# Designing a minibinder for glycolipid transfer protein

The target is glycolipid transfer protein from *Aureobasidium melanogenum*.

Target sequence: MAAFPPGGTFFDTLKRSFTDVPVESGKIATTQFLEACESLTTLFDVLGSTAFKPVKSDMTGNIKKIRDRQLAAPVDSETLQDLVRNELATKKHTATEGLVWLNRALDFTAQALRQNLTNSGEEVSVSFRSAYGNTLSKHHSFMIKPIFSAAMSATPYRKDFYAKLGDDQARVEKELGVWLSSLENIVKILNDFLASKEAKW

Starting binder: SFEEAFDYFGELGLEEFYDEFLETVIDKLIEEEDEELVEEFFTSLSKFYKKYDKKNWGAKEIKALFDLAEEYGADDAFDVLEEMRKKAKQ

Structure prediction before any mutation:
């Protein structure tokens, strides 16, 4: 079922694209980042597969943790870096930990989609399993890993996956590549920041 | 914890993956040979069964659970496993 205009793509439906998240002097604007993450979770709805339920649930919960902090301390939370620094100064880490996990899920999603985009003979389930191994699995207990492994077996076939994003697969792939470049840039910034001493608790 | 894992299944409606999850966890529990971990698993399974109304338990997985409980002497689990087996025959 198409959730977008005829001849358009899923990327035409986003309330906030990662291409539109302001990054000034390496600082990521909190409001627009959260909007882009929420828009990303709608990708999992369009795909309609139970494979994505666990990652969508985790992302949604972590977005809420960050937003709750932003609403509680809006002046101190204009960028993600400020949000983290100011939260940790209060000796609390709920939103910071939420951002760590959210970024891991973004990295997972970005790696899976980039791998499948560049390897046209590869089924989407293979791409997501590879990305899981590179990102989330190293942070999951042996009790959680089977849930994600089992869910990824329900991934749509590649043809169906891209068909759900738009009628013109070449346009879908082009727009996905552009969107991914911005997402990958944000993930890189967050990887560096969250590994720094400023983000440790 | 196993309780958190089972809550994922219950709250997210992942029943179609239940048998794969159990098979994977059972294989890992056998590999680890950790009696305390087996006890934690069965405690969490019992809570999950009581909390969520699930009827279509896989017979293969129920048998594997009985075998595991017998091997580790997890006698408290047998009552729950019997109820699971009875519901699986419905």
């Amino acid at each position: 079922m198409a959730a977008f205009p005829p001849g358009g793509t899923f990327f035409d439906t986003l309330k906030r694209s990662f291409t539109d998240v302001p990054v000034e002097s390496g600082k990521i604007a909190t409001t627009q980042f959260l909007e882009a993450c929420e828009s990303l979770t709608t990708l999992f709805d369009v795909l309609g597969s139970t494979a994505f339920k666990p990652v969508k649930s985790d992302m949604t919960g972590n977005i809420k943790k960050i937003r709750d902090r932003q609403l509680a301390a809006p002046v101190d939370s204009e960028t993600l870096q400020d949000l983290v620094r100011n939260e940790l100064a209060t000796k609390k880490h709920t939103a910071t930990e939420g951002l760590v996990w959210l970024n891991r899920a973004l990295d997972f999603t970005a790696q899976a989609l980039r791998q499948n985009l560049t390897n046209s003979g590869e089924e989407v389930s293979v791409s997501f399993r590879s990305a899981y191994g590179n990102t989330l699995s190293k942070h999951h207990s042996f009790m959680i890993k089977p849930i994600f492994s089992a869910a990824m077996s329900a991934t749509p076939y590649r043809k169906d996956f891209y068909a759900k994003l738009g009628d013109d697969q070449a346009r879908v792939e082009k727009e996905l590549g552009v969107w991914l470049s911005s997402l990958e840039n944000i993930v890189k910034i967050l990887n560096d920041f969250l590994a720094s001493k400023e983000a440790k608790w | 914890s196993f309780e958190e894992a089972f809550d994922y299944f219950g709250e997210l409606g992942l029943e179609e993956f239940y048998d794969e999850f159990l098979e994977t966890v059972i294989d890992k529990l056998i590999e680890e040979e950790d009696e305390e971990l087996v006890e934690e698993f069965f405690t969490s399974l019992s809570k999950f069964y009581k909390k969520y109304d699930k009827k279509n338990w896989g017979a293969k997985e129920i048998k594997a659970l009985f075998d595991l409980a017998e091997e580790y002497g997890a006698d408290d689990a047998f009552d729950v496993l019997e109820e699971m087996r009875k519901k699986a025959k419905q």

All structures and binding effects here are computed rather than measured, and may be mistaken.

## The binder's first helix and nearby contacts

Assume L to D at position 14 replaces a binder loop residue resting on target K53. Is binding predicted to drop?

No, it is predicted to stay level, and the starting design stays. D14 finds no lasting partner and the binder shifts, so new contacts elsewhere may offset the loss.

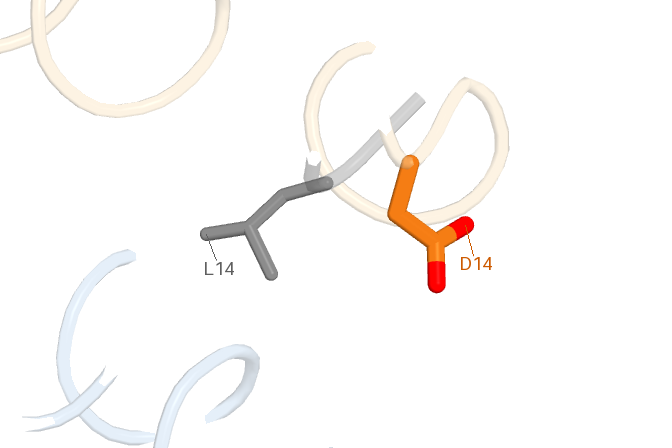
L to D at position 14, old side chain gray and overlaid on the new in orange, with no target residue near enough to appear in blue. The close-ups each come from a single predicted structure, whose polar contacts are dashed; the text goes by what most predictions agree on, which may be fewer bonds.

Should S to V at position 1, K to F at 28 and L to K at 37 be avoided together? Binder S1 grazes target M143, while K28 and L37 lean on target F142.

Yes, predicted binding drops, and the set is discarded. No reliable binding arrangement emerges, leaving the cause unclear.

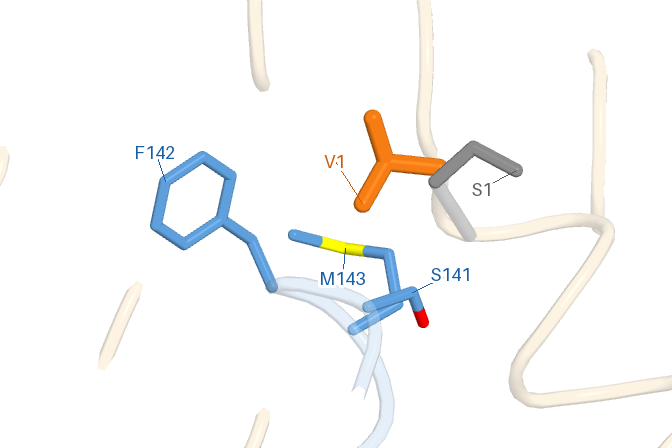
S to V at position 1, overlaid near target S141, F142 and M143.

Can I order E to K at position 4, a first-helix residue with no stable target contact, without losing binding?

Yes, binding is expected to improve, making this the best design so far. K4 forms a salt bridge with target D58, which probably explains the gain: lysine complements a negative charge that glutamate would repel.

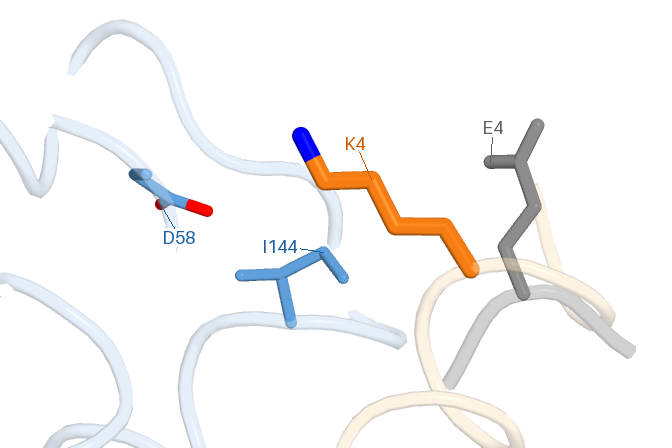
E to K at position 4, beside target D58 and I144.

Assume S to L at position 1 is introduced where serine brushes target M143. Is binding predicted to drop?

Yes, it is predicted to drop sharply, so serine stays. The binder cannot be placed with confidence, and serine's faint contact does not explain so large an effect.

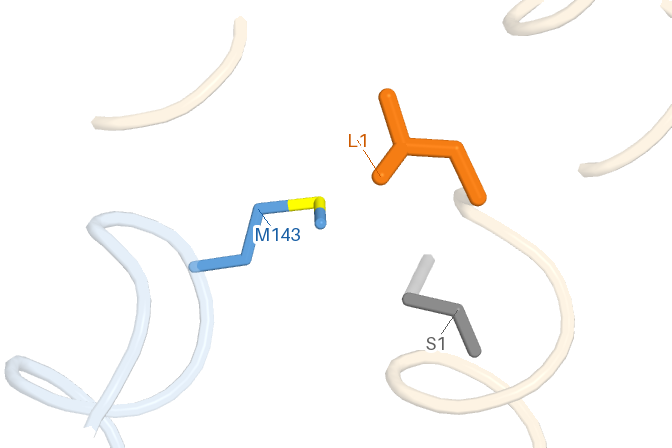
S to L at position 1, beside target M143.

Should F to T at position 2, F to W at 9 and L to D at 12 be avoided together? Along the first helix, F2 touches target F142 and M143, F9 touches target I147, and L12 meets target S57 and K53, with a backbone hydrogen bond to the latter.

Yes, predicted binding falls steeply, and none is kept. No convincing complex forms. Trading two oily side chains for polar ones while enlarging a third may spoil this helix's fit.

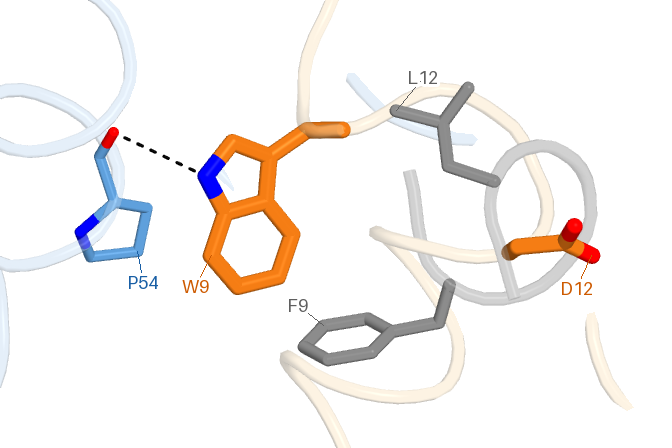
F to W at position 9 and L to D at 12, overlaid near target P54.

## The second helix and the target's F142 to A154 stretch

Can I order F to L at position 9, F to Y at 21 and E to R at 32 without losing binding? Both phenylalanines lie against target I147, while binder E32 has no regular partner.

Yes, predicted binding improves, and all three join the best design so far. L9 still meets target I147, and R32 reaches target F142. Y21 lies on target P146 and I147 and hydrogen-bonds to the M143 backbone. That bond may help, though this step cannot apportion credit.

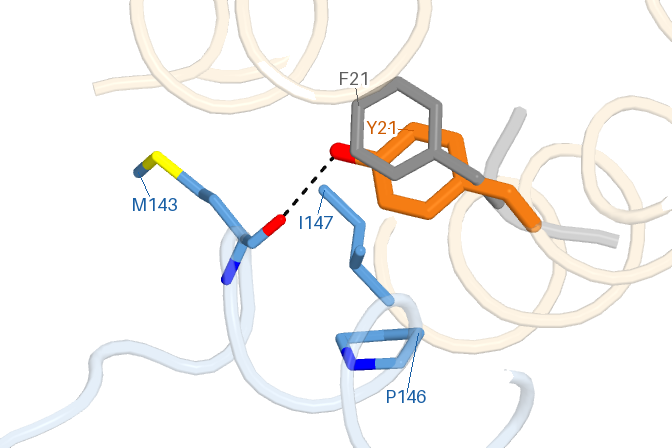
F to Y at position 21, beside target M143, P146 and I147.

Assume R to E at position 32 removes the arginine lying against target F142. Is binding predicted to drop?

No, it is predicted to hold, and R32 stays. Glutamate loses the contact, suggesting that the previous gain comes from position 9, position 21 or both.

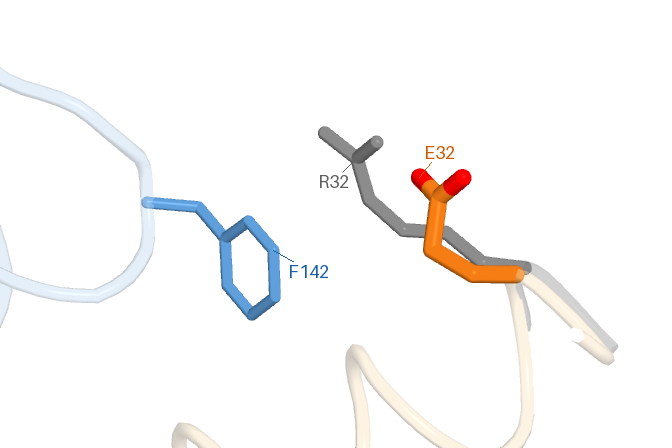
R to E at position 32, beside target F142.

Should S to V at position 1, A to W at 5 and E to W at 20 be avoided together? Binder S1 and A5 skim target M143 and I144, A5 also brushes target I147, and E20 rests on target A150.

Yes, modelled binding is far worse, so the set is dropped. No dependable placement emerges. Tryptophan may be too bulky for alanine's space, but any of the three could be responsible.

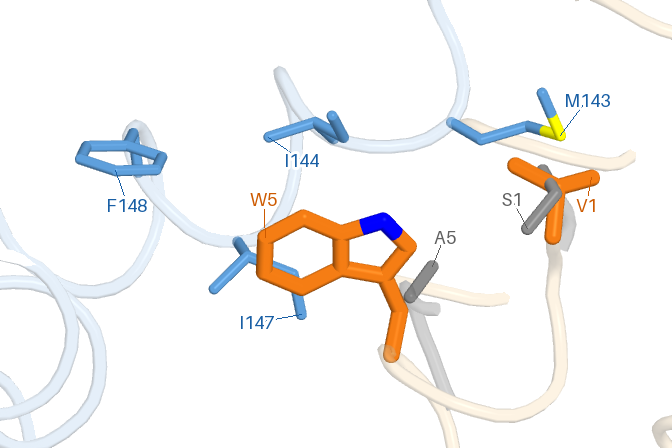
A to W at position 5 and S to V at 1, near target M143, I144, I147 and F148.

Can I safely order F to H at position 17, Y to F at 21 and R to E at 32? Binder F17 covers target A150, A151 and A154, Y21 holds target M143, P146 and I147, and R32 touches target F142.

No, predicted binding plunges, and none is adopted. The complex cannot be modelled confidently. Since E32 alone is neutral, the likelier causes are polar histidine facing nonpolar alanines, the missing tyrosine hydroxyl, or both.

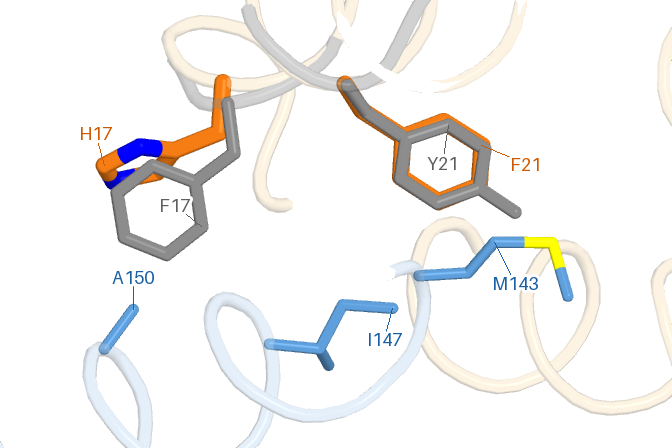
Y to F at position 21 and F to H at 17, overlaid near target M143, I147 and A150.

Assume F to L at position 17, K to V at 28 and R to E at 32 are introduced. F17 covers those same target alanines, and the other two touch target F142. Is binding predicted to drop?

No, it is predicted to stay level, leaving the best design so far unchanged. L17 retains target A150 and A151, V28 retains target F142, and E32 loses it. A smaller nonpolar residue seems adequate over the alanines.

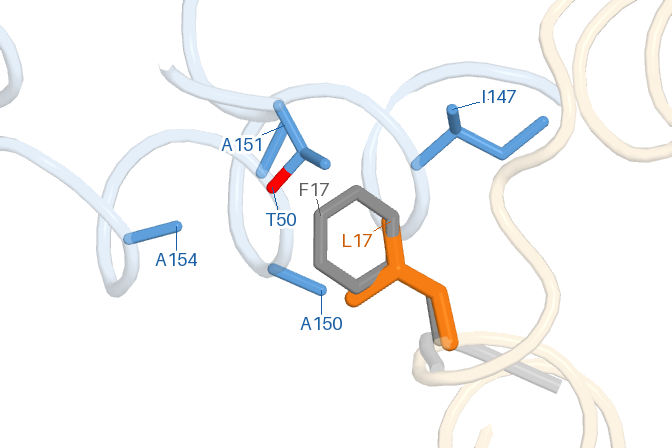
F to L at position 17, near target T50, I147, A150, A151 and A154.

Should R to V at position 32 be avoided, given arginine's contact with target F142?

Not necessarily; it is predicted to be neutral, though it is not kept. V32 makes no lasting contact, but binder L29 now meets target F142, perhaps compensating.

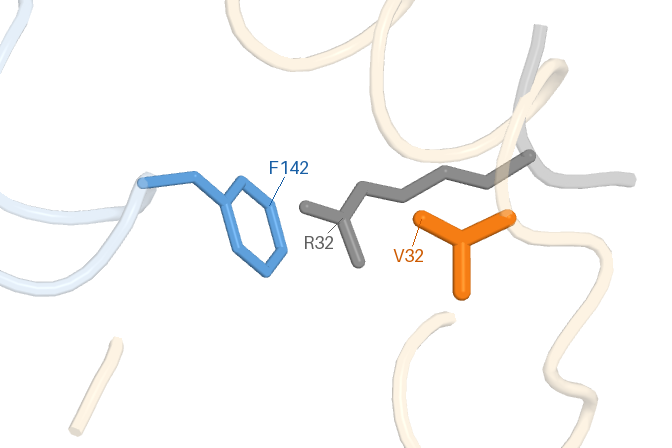
R to V at position 32, beside target F142.

## The interface centre and its flanks

Can I order Y to F at position 8, E to R at 20 and Y to F at 21 without losing binding? Binder Y8 hydrogen-bonds to target D58 amid P54, I144, I147 and F148. E20 touches target A150, and Y21 bonds to the target's M143 backbone.

No, predicted binding drops, and the set is rejected. Both rings still contact the target but lose their hydrogen bonds, R20 has no steady partner, and binder K4 sits near the like-charged target K65. Any of these may contribute.

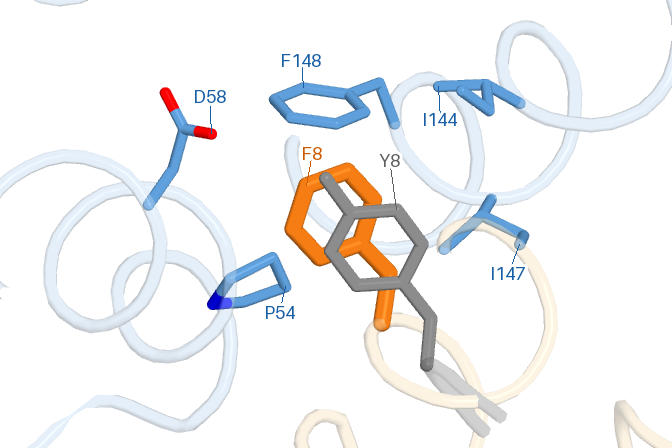
Y to F at position 8, among target P54, D58, I144, I147 and F148.

Assume S to P at position 1, Y to I at 8 and L to W at 14 are introduced. S1 skims target M143 and I144, Y8 occupies its site by target D58, and L14 touches target K53. Is binding predicted to drop?

No, it is predicted to hold, and nothing is carried forward. P1 rests on target M143, and I8 keeps only target I147. W14 hydrogen-bonds to target T50 and covers A51 and A151, so gains may balance the losses at position 8.

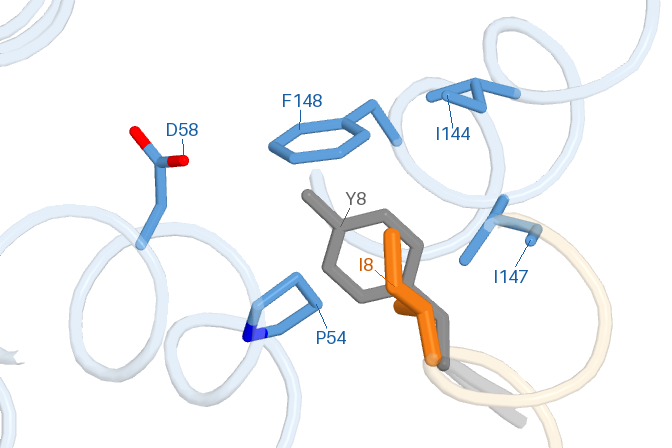
Y to I at position 8, among target P54, D58, I144, I147 and F148.

Should R to F at position 32 be avoided, where arginine meets target F142?

Not necessarily; computed binding is about the same, and R32 remains. F32 touches the same target ring, apparently with no added benefit from being aromatic.

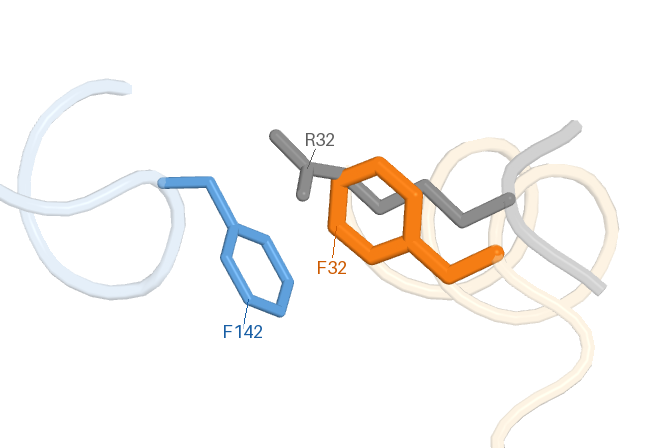
R to F at position 32, beside target F142.

Can I order L to F at position 14, the loop residue against target K53, without losing binding?

Yes, binding is expected to improve, and this becomes the best design so far. F14 settles on target A154, binder E11 hydrogen-bonds to target S57, and binder L12's backbone bond moves from target K53 to T50. The ring may seat the loop better on this nonpolar patch, although tryptophan, with other substitutions, gives no net gain.

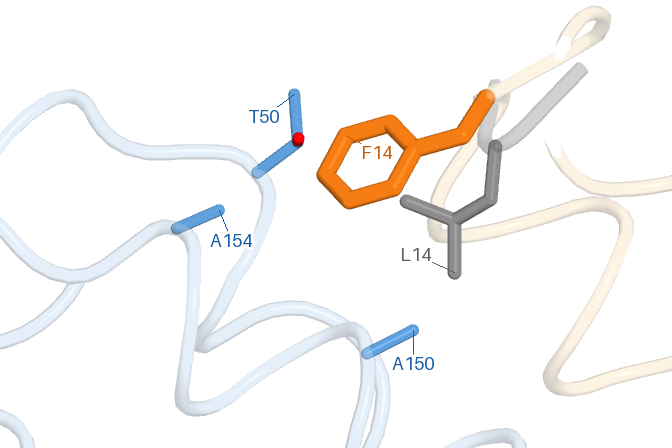
L to F at position 14, overlaid near target T50, A150 and A154.

## The whole interface

The best design overall carries K4, L9, F14, Y21 and R32. Its interface is confidently modelled, and it is predicted to bind far better than the start.

Final binder: SFEKAFDYLGELGFEEFYDEYLETVIDKLIEREDEELVEEFFTSLSKFYKKYDKKNWGAKEIKALFDLAEEYGADDAFDVLEEMRKKAKQ

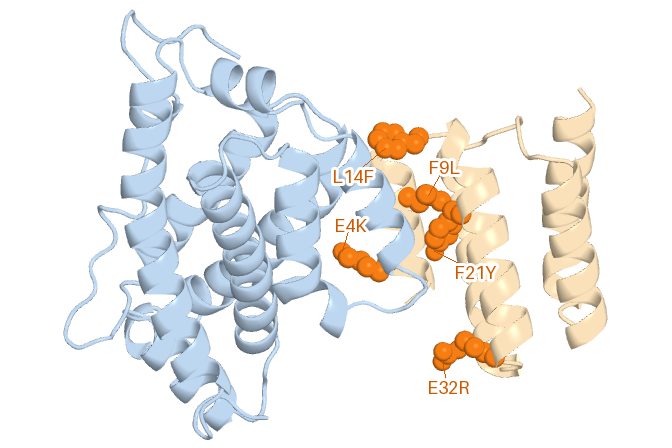
The final complex, target pale blue and binder pale orange, with changed side chains as orange spheres.

The predictions favor a nonpolar face against the target's F142 to A154 stretch, built from binder F2, L9, L12, F14 and L37, with phenylalanine or leucine at 17. They also favor lysine at 4, near target D58, and probably tyrosine at 21 for its bond to the target backbone. Binder Y8 makes broad contacts but appears replaceable alongside other changes, while position 32 accepts charged, branched or aromatic residues.

The predictions disfavor leucine at binder position 1. On evidence from combined substitutions only, they also caution against polar residues at 2, 12, 17 and 37, tryptophan at 5 and 20, and removing the hydroxyl at 21.